# Design review: a helical minibinder for the Chloropicon outer envelope pore protein

Target, the outer envelope pore protein from Chloropicon (possibly one domain of it): METRLEYDNKRRSLSLVAKERFVSDDSVVLTVQGRLNTKTGACEGKLALKKKFFPEATNKWYTRADLGASYQTKTDEIEYGVEAKKSFELTDDGLLKLDVNGGLHMSAARRRTWTGKVEVSQKIFNFTEDQDLKISVGYDVAGLKPYGQVRENNWTLDTDFRRNWSLKYDL

Starting design, a minibinder of 68 residues: QTLAERREERKREKNKGKEEKNREITREFIFILAAHLIYQKKYGLSESERQYYAYKIVIYTIEKRKSL

Predicted starting complex, target first:
Amino acid sequence: METRLEYDNKRRSLSLVAKERFVSDDSVVLTVQGRLNTKTGACEGKLALKKKFFPEATNKWYTRADLGASYQTKTDEIEYGVEAKKSFELTDDGLLKLDVNGGLHMSAARRRTWTGKVEVSQKIFNFTEDQDLKISVGYDVAGLKPYGQVRENNWTLDTDFRRNWSLKYDL
Amino acid sequence: QTLAERREERKREKNKGKEEKNREITREFIFILAAHLIYQKKYGLSESERQYYAYKIVIYTIEKRKSL
């Protein structure tokens, strides 16, 4: 659950985003998200329902899979999909992780897309007093692009290591 | 259980009360966004009208957060 401000240098606009998750029974999650662009005043909504498999994988090497459907007001389409994630803790303290993600998606118009990425992340607790830092570098296999992220407490900076970046602040 | 998992668990427990108040505010904001989206579509707001209401919603949300 979160409310955040997001700035994207490509669009040169600030957006306010809110997301709420409702978890009912084992592993069924309803997600409601709203996005408000402060530059144009445009408002977008997303509603997603998914079933998570293996949701309590807490050991060093775990797999998670999701099956779900989503609707976005922007496209006015329902999209169905499956996603899977495999995580590897590369150190015994769990601070360095390798994540592999993939997914297949199909819209009601039978348009098919896939996603895939590989990411390595390092957590650093108490970089200064009460300052937690997470540095991530990854590769979007479907988009053939590297990406990076630095998170410090409520701040998140995303980059493609080229011209595009975004800055996010959790309220 | 790893060190990272223990750190995250302690952090959540430490902030539990604050997180509950934040959830209430976040739900209110999502309701306001939903109402605004429906209003925009029903009445066909102009760009300047949309920008005005967007500004008011942002200010309200920021002021509500500060009162925590």
């Amino acid at each position: 659950m979160e409310t955040r401000l997001e700035y994207d240098n490509k669009r040169r606009s600030l957006s306010l985003v809110a997301k709420e998750r409702f978890v009912s029974d084992d592993s069924v999650v309803l997600t409601v998200q709203g996005r408000l662009n402060t530059k144009t005043g445009a408002c977008e909504g997303k509603l997603a329902l998914k079933k998570k498999f293996f949701p309590e994988a807490t050991n060093k090497w775990y797999t998670r899979a999701d099956l779900g459907a989503s609707y976005q007001t922007k496209t006015d389409e329902i999209e169905y999909g499956v996603e899977a994630k495999k995580s590897f803790e590369l150190t015994d303290d769990g601070l360095l992780k390798l994540d592999v993600n993939g997914g297949l998606h199909m819209s009601a118009a039978r348009r098919r897309t896939w996603t895939g990425k590989v990411e390595v992340s390092q957590k650093i607790f108490n970089f200064t007093e009460d300052q937690d830092l997470k540095i991530s570098v990854g590769y979007d296999v479907a988009g053939l692009k590297p990406y990076g992220q630095v998170r410090e407490n409520n701040w998140t900076l995303d980059t493609d290591f080229r011209r595009n970046w975004s800055l996010k602040y959790d309220l | 259980q790893t060190l990272a998992e223990r750190r995250e668990e302690r952090k959540r427990e430490k902030n539990k009360g604050k997180e509950e108040k934040n959830r209430e505010i976040t739900r209110e904001f999502i309701f306001i966004l939903a109402a605004h989206l429906i209003y925009q579509k029903k009445y066909g707001l102009s760009e300047s009208e949309r920008q005005y209401y967007a500004y008011k919603i942002v200010i309200y949300t920021i002021e509500k957060r500060k009162s925590l």

The site lay mostly on the target's strands. Leu16, Ala18, Val32, Gly34, Leu36, Cys43 and Gly45 offered a largely nonpolar surface, with Glu20 nearby. Another part of the site comprised target Phe125, the acidic Asp130 and Asp132, and a loop carrying Asp93 and Gly94. The binder had two helices, a long first one and a shorter second.

All structures and binding effects described here, however plausible, were computed rather than measured. Each design was made from the best one so far, the incumbent, and compared with it. Mutations always refer to the binder.

## Design 1: p.Ala4Gly + p.Arg50Leu

Ala4 in the first helix became glycine, and Arg50 in the second became leucine. The starting design had no reliable placement on the target, so neither had contacts to assign. The pair was predicted to be harmful, and the placement stayed uncertain. Glycine may have loosened the start of the helix, but its effect could not be separated from that of the leucine.

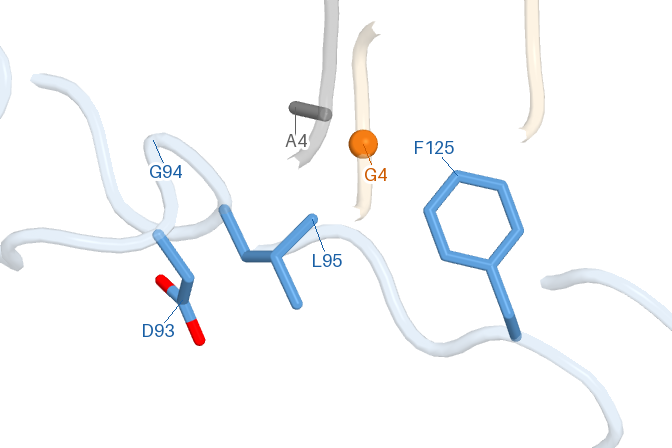
The p.Ala4Gly mutation near target Asp93, Gly94 and Phe125, with the old side chain in gray, the new in orange and target residues in blue. Throughout, dashed lines are the polar contacts of just the one model drawn; some don't hold up in repeat predictions, and the text doesn't count them.

## Design 2: p.Leu3Pro + p.Ile30Lys

Two nonpolar residues of the first helix, both without assignable contacts, became proline and lysine. Predicted affinity was lower than for the starting design, and again no clear binding mode emerged. Proline restricts the backbone and lysine brings a charge that is costly to bury, so either could have contributed.

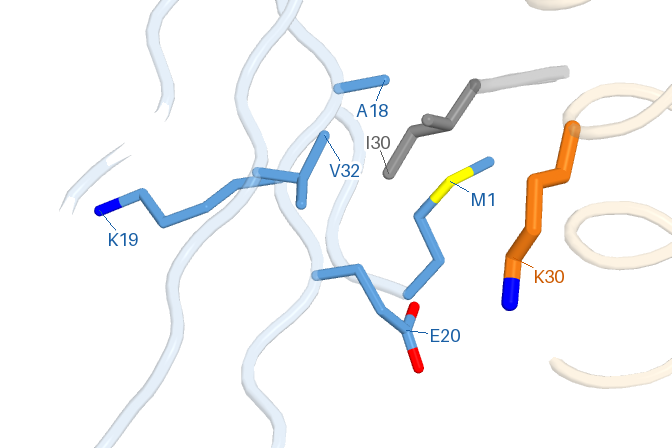
The p.Ile30Lys mutation with target Ala18, Lys19, Glu20 and Val32.

## Design 3: p.Leu33Tyr

Leu33 in the first helix, its partners likewise undefined, was exchanged for the larger, aromatic tyrosine. This design was expected to be a weaker binder, leaving the starting design as incumbent. It could not be placed with confidence, so no contacts explained the result.

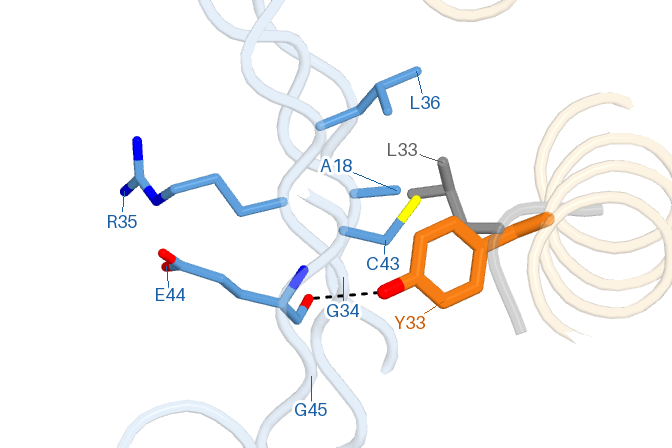
The p.Leu33Tyr mutation beside target Gly34, Leu36, Cys43 and Gly45.

## Design 4: p.Asn22Lys

Lysine replaced Asn22, a neutral first-helix residue with no established contacts. The design was predicted to bind more tightly and became the incumbent, carrying Lys22 forward.

The binder now had a defined position on the target, although Lys22 only grazed target Glu2 and Leu171. Attraction to the glutamate or to the end of the target chain may have helped, as may lysine's greater preference for helices. Such faint contacts did not settle the cause.

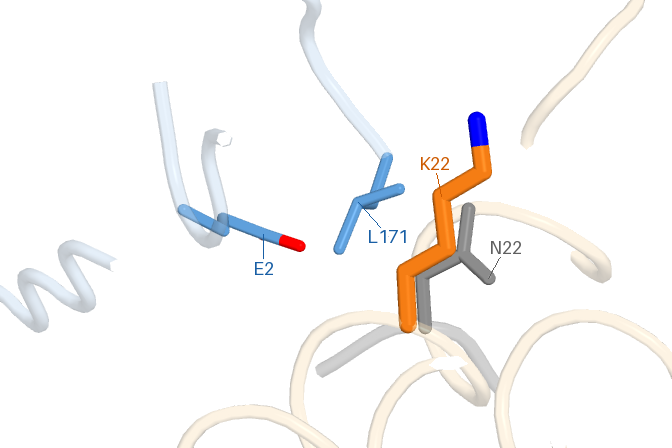
The p.Asn22Lys mutation with target Glu2 and Leu171.

## Design 5: p.Phe29Arg + p.Arg65Lys

In the incumbent, Phe29 of the first helix rested on target Leu16 and Ala18. Arg65 of the second helix lay against target Leu171 and hydrogen-bonded to its backbone. Changing both was predicted to be harmful, and the binder lost its defined position. A charge at position 29 probably suited the nonpolar surface poorly, and lysine may not have reproduced arginine's backbone bond, but neither change was tested alone.

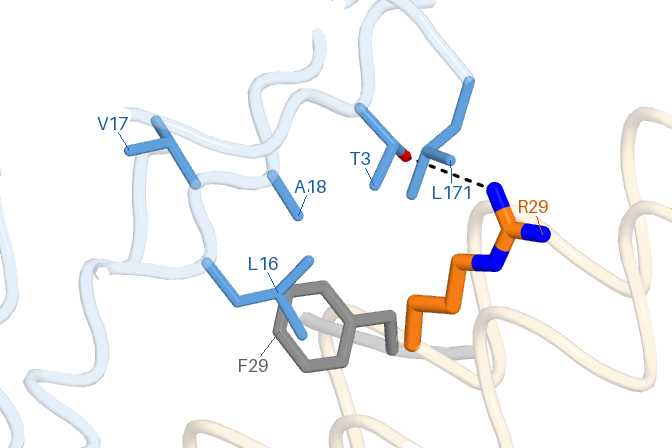
The p.Phe29Arg mutation near target Thr3, Leu16, Ala18 and Leu171.

## Design 6: p.Leu33Tyr

Tyrosine was introduced at position 33 again, now alongside Lys22. In this background, binder Leu33 sat against target Gly34, Leu36 and Cys43. Predicted affinity was far lower, and the complex became uncertain. Glycine leaves a shallow space on a strand surface that leucine can fill. A rigid ring tipped with a hydroxyl was probably too long or too polar for it.

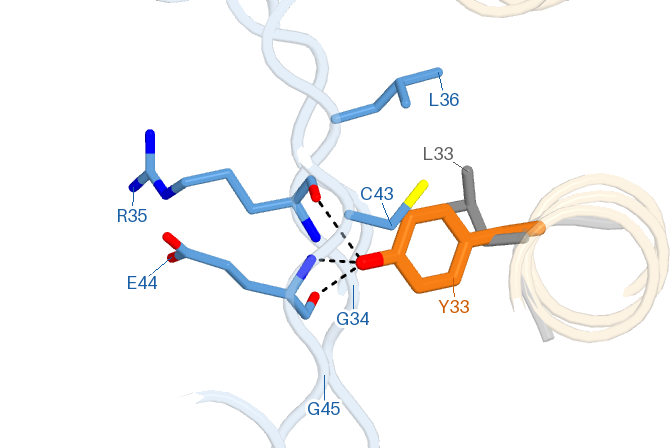
The p.Leu33Tyr mutation among target Gly34, Arg35, Leu36 and Cys43.

## Design 7: p.Arg7Lys

Arg7, early in the first helix, leaned on target Phe125, hydrogen-bonded to Asn126 and formed a salt bridge with Asp132. With lysine there, the design was predicted to bind more weakly and had no dependable placement. Because the charge was preserved, the result suggested that arginine's flat end group or its hydrogen-bonding geometry mattered.

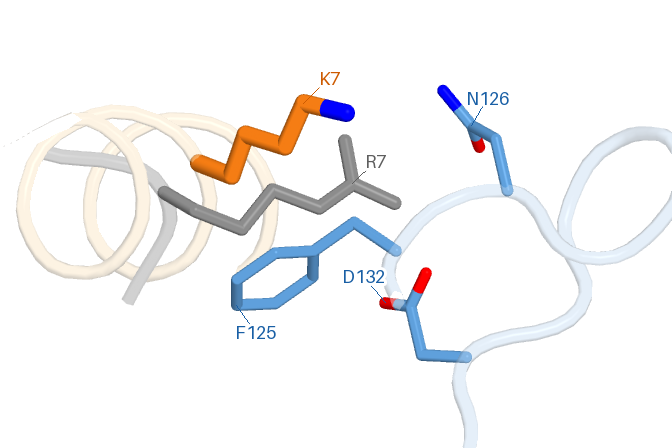
The p.Arg7Lys mutation with target Phe125, Asn126 and Asp132.

## Design 8: p.Leu37His + p.Gln51His

Histidine went into both helices. Binder Leu37 had touched target Cys43 and Thr73, while binder Gln51 had bonded to the backbone of target Lys39 and rested on Thr40. The result was expected to be a weaker binder, and its contacts could not be resolved. Histidine may have been too polar to replace leucine, or too rigid to make glutamine's hydrogen bond.

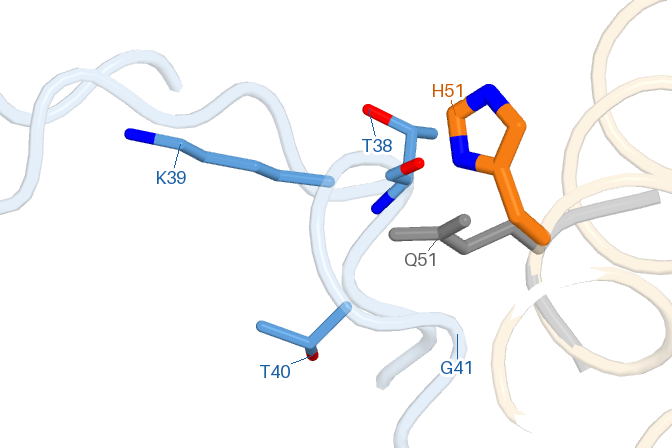
The p.Gln51His mutation beside target Thr38, Lys39, Thr40 and Gly41.

## Design 9: p.Lys11Gln

Lys11 in the first helix formed a salt bridge with target Asp132. Substituting neutral glutamine was predicted to be harmful and left the binding mode in doubt. The simplest inference was that this acidic part of the target favored a positive partner at position 11.

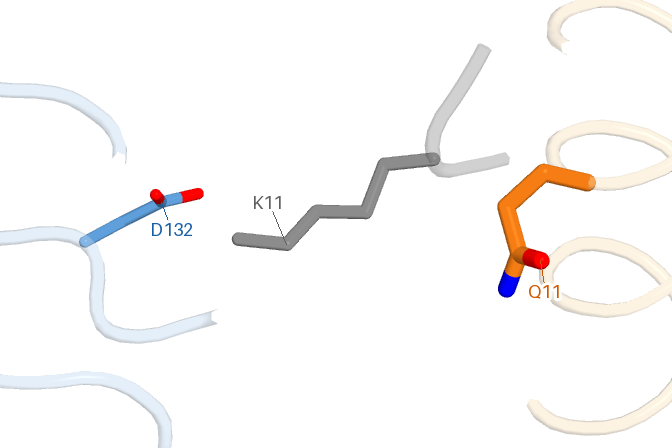
The p.Lys11Gln variant laid onto the earlier design's pose, with target Asp132.

## Design 10: p.Ile30Trp

Ile30 in the first helix lay across target Ala18, Lys19 and Glu20. With tryptophan in its place, predicted affinity was lower, and no trustworthy arrangement of the complex remained. The compact, branched isoleucine probably let the helix approach the strand more closely than the broad indole ring could.

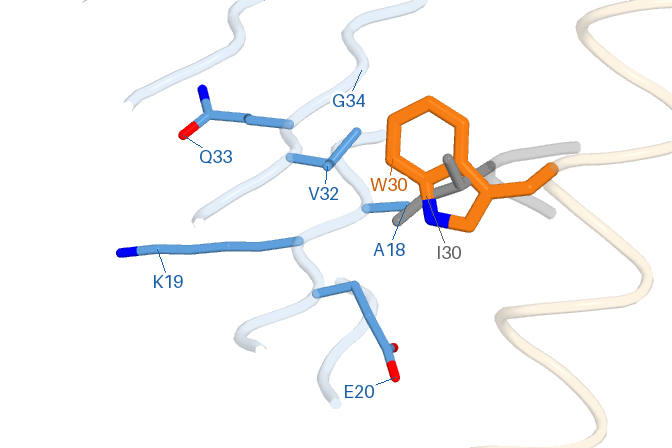
The p.Ile30Trp mutation with target Ala18, Lys19, Glu20 and Val32.

## Design 11: p.Ala4Trp

Binder Ala4 nestled against target Gly94 and Phe125, and its backbone hydrogen-bonded to that of target Asp93. The tryptophan variant was predicted to bind more weakly and could not be positioned reliably. A bond between backbones requires close approach, which a bulky side chain may have prevented.

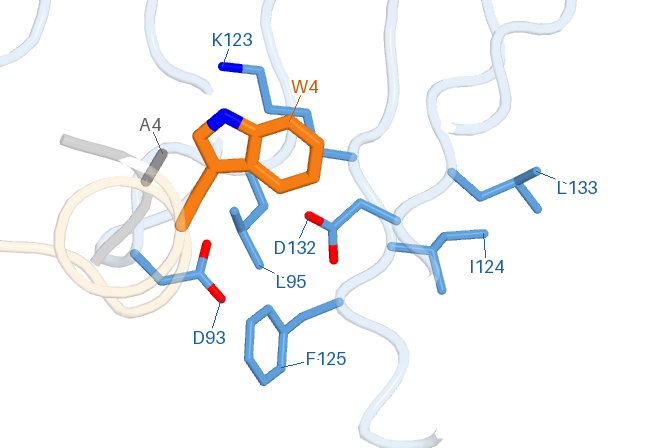
The p.Ala4Trp mutation near target Asp93, Leu95, Lys123 and Phe125.

## Design 12: p.Arg7His + p.Ala34Phe

Both mutations fell in the first helix, where Arg7 engaged target Phe125, Asn126 and Asp132, and binder Ala34 made no consistent contact. Together they were predicted to be helpful, and both were carried forward in the new incumbent.

His7 lay against target Phe125 and Asp132 and hydrogen-bonded to the aspartate. Phe34 reached target Val32, Gln33 and Gly45, while binder Val58 lost contact with target Leu16. The phenyl ring may have covered unused surface, and histidine, unlike lysine, retained a flat hydrogen-bonding group. Neither mutation could be credited alone.

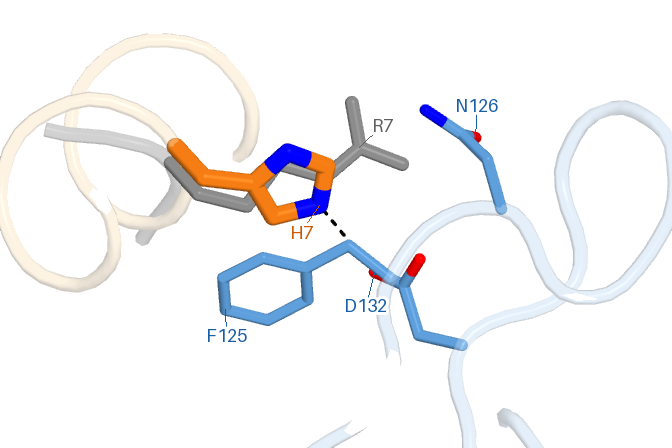
The p.Arg7His mutation with target Phe125, Asn126 and Asp132.

## Design 13: p.Ile30Met + p.Arg50Leu

Binder Ile30 now touched target Val32 as well as Ala18, Lys19 and Glu20, and Arg50 in the second helix rested on target Gly41. With methionine and leucine in their places, the design was expected to be a much weaker binder.

Met30 kept target Ala18 and Val32 and reached Gln33, but left Lys19 and Glu20. Leu50 still met target Gly41. Binder His36 gained a hydrogen bond to the backbone of that glycine, while binder Gln40 moved its bond from there to the backbone of target Cys43. A poorer fit of the flexible methionine, or the lost arginine charge, may have been responsible, though the contacts did not explain so large a drop.

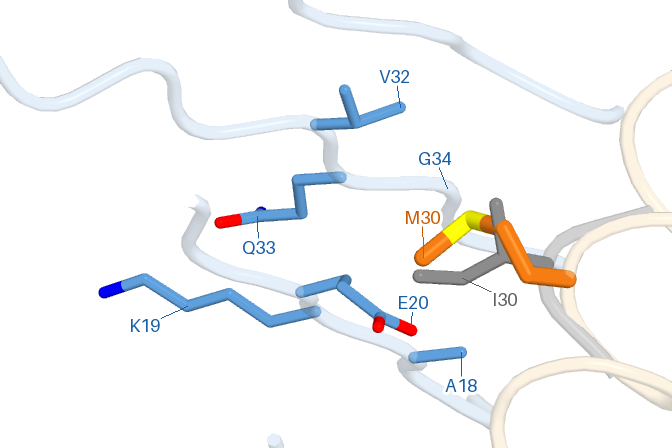
The p.Ile30Met mutation among target Ala18, Lys19, Glu20, Val32 and Gln33.

## Design 14: p.Ile30Tyr + p.Leu33Tyr

Tyrosines replaced binder Ile30, which covered target Ala18 to Glu20 and Val32, and binder Leu33, which met target Gly34 and Leu36. Predicted affinity was far lower, and the binder no longer had a credible placement. Two large rings one turn apart probably held the helix off the strands, in keeping with the single aromatic substitutions at these positions.

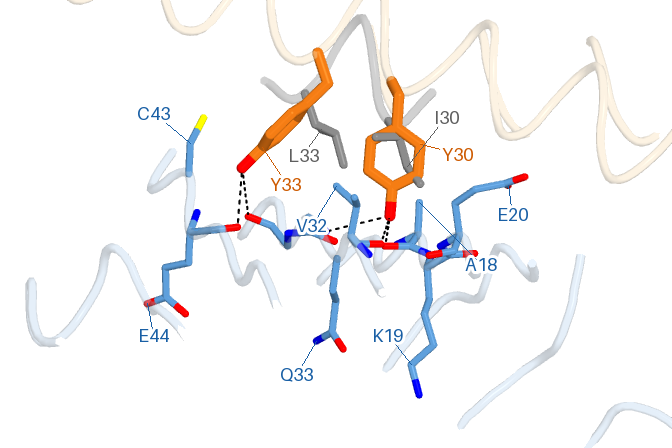
The p.Ile30Tyr + p.Leu33Tyr mutations with target Ala18, Glu20, Val32, Gly34 and Cys43.

## Design 15: p.Phe29Val

Valine replaced Phe29 of the first helix, which in this incumbent touched only target Thr3. The design was predicted to bind much more tightly and took over as incumbent.

Val29 settled on target Ala18, and binder Val58 regained its contact with target Leu16. Removing the ring may have let both helices seat better while keeping position 29 nonpolar. That reading also fitted the earlier result with the long, charged arginine, although that design had a second mutation.

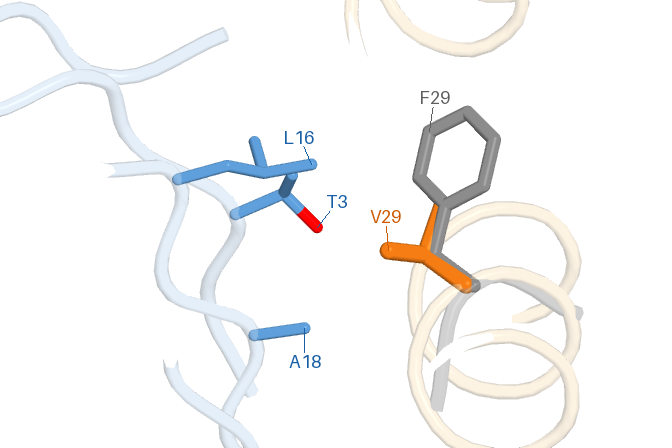
The p.Phe29Val mutation beside target Thr3, Leu16 and Ala18.

## Design 16: p.Thr2Arg + p.Phe34Leu

Thr2, in the loop before the first helix, lay against target Asp93 and Gly94, and binder Phe34 covered target Val32, Gln33 and Gly45. Changing them to arginine and leucine was predicted to be harmful, so neither mutation was kept.

Arg2 merely brushed target Asp93, and Leu34 made no lasting contact. Binder Leu3 lost its backbone hydrogen bond to target Asp93, while binder Glu5 no longer sat near the like charge of target Glu89. The lost contacts probably outweighed any relief of repulsion, but each mutation's share was unknown.

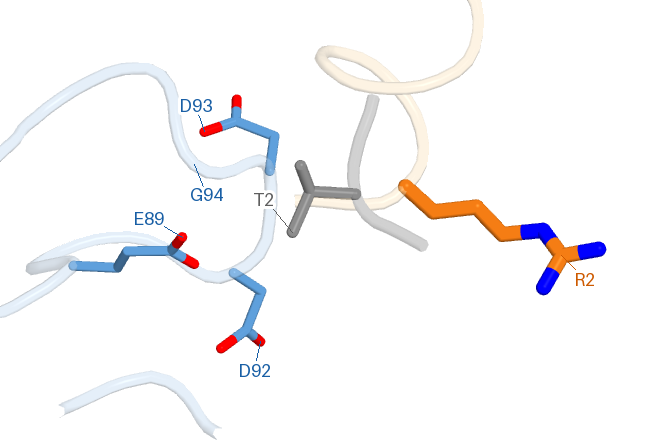
The p.Thr2Arg mutation near target Glu89, Asp92, Asp93 and Gly94.

## Final design: p.Arg7His + p.Asn22Lys + p.Phe29Val + p.Ala34Phe

Design 15 was the best overall, with a confidently modelled interface and far higher predicted affinity than the starting design.

Its sequence: QTLAERHEERKREKNKGKEEKKREITREVIFILFAHLIYQKKYGLSESERQYYAYKIVIYTIEKRKSL

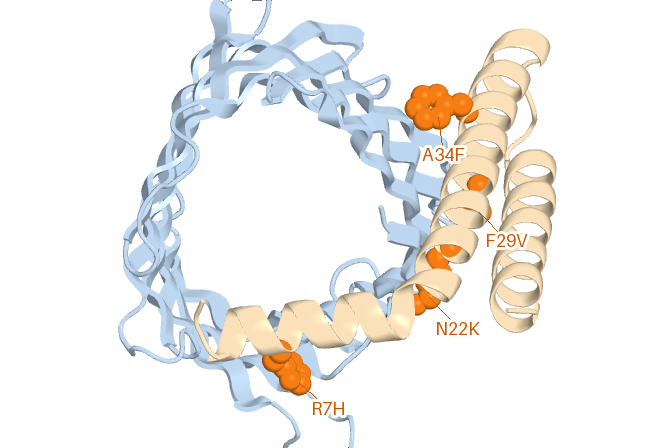
The whole final complex, with the target in pale blue, the binder in pale orange and the side chains that differ from the start as orange spheres.

## What the predictions favored for this target

At the center, the predictions favored nonpolar binder side chains sized to the target's strands: a small Val29 over Ala18, a branched Ile30 along Ala18 to Glu20, Leu33 over Gly34, and Leu37 by Cys43. Position 34 had room for an aromatic ring, which reached surface that alanine and leucine did not, although it was never varied alone. On the second helix, Ala54, Ile57, Val58 and Thr61 covered target Leu36 and Leu16, while binder Gln51 and Arg65 hydrogen-bonded to the target's backbone.

Near target Asp93, Phe125 and Asp132, the favored binder had alanine at position 4, a flat hydrogen-bonding side chain at 7 and a positive charge at 11. Lysine was preferred to asparagine at 22 despite little direct contact. Salt bridges from binder Lys14 to target Asp130, and from binder Arg23 and Arg27 to target Glu20, were modelled but untested.

The predictions argued most clearly against large rings at binder positions 4, 29, 30 and 33, against lysine at 7, and against removing the charge at 11. Charged residues at 29 or 30, and glycine or proline at the start of the first helix, also looked unfavorable, though that evidence came only from paired mutations.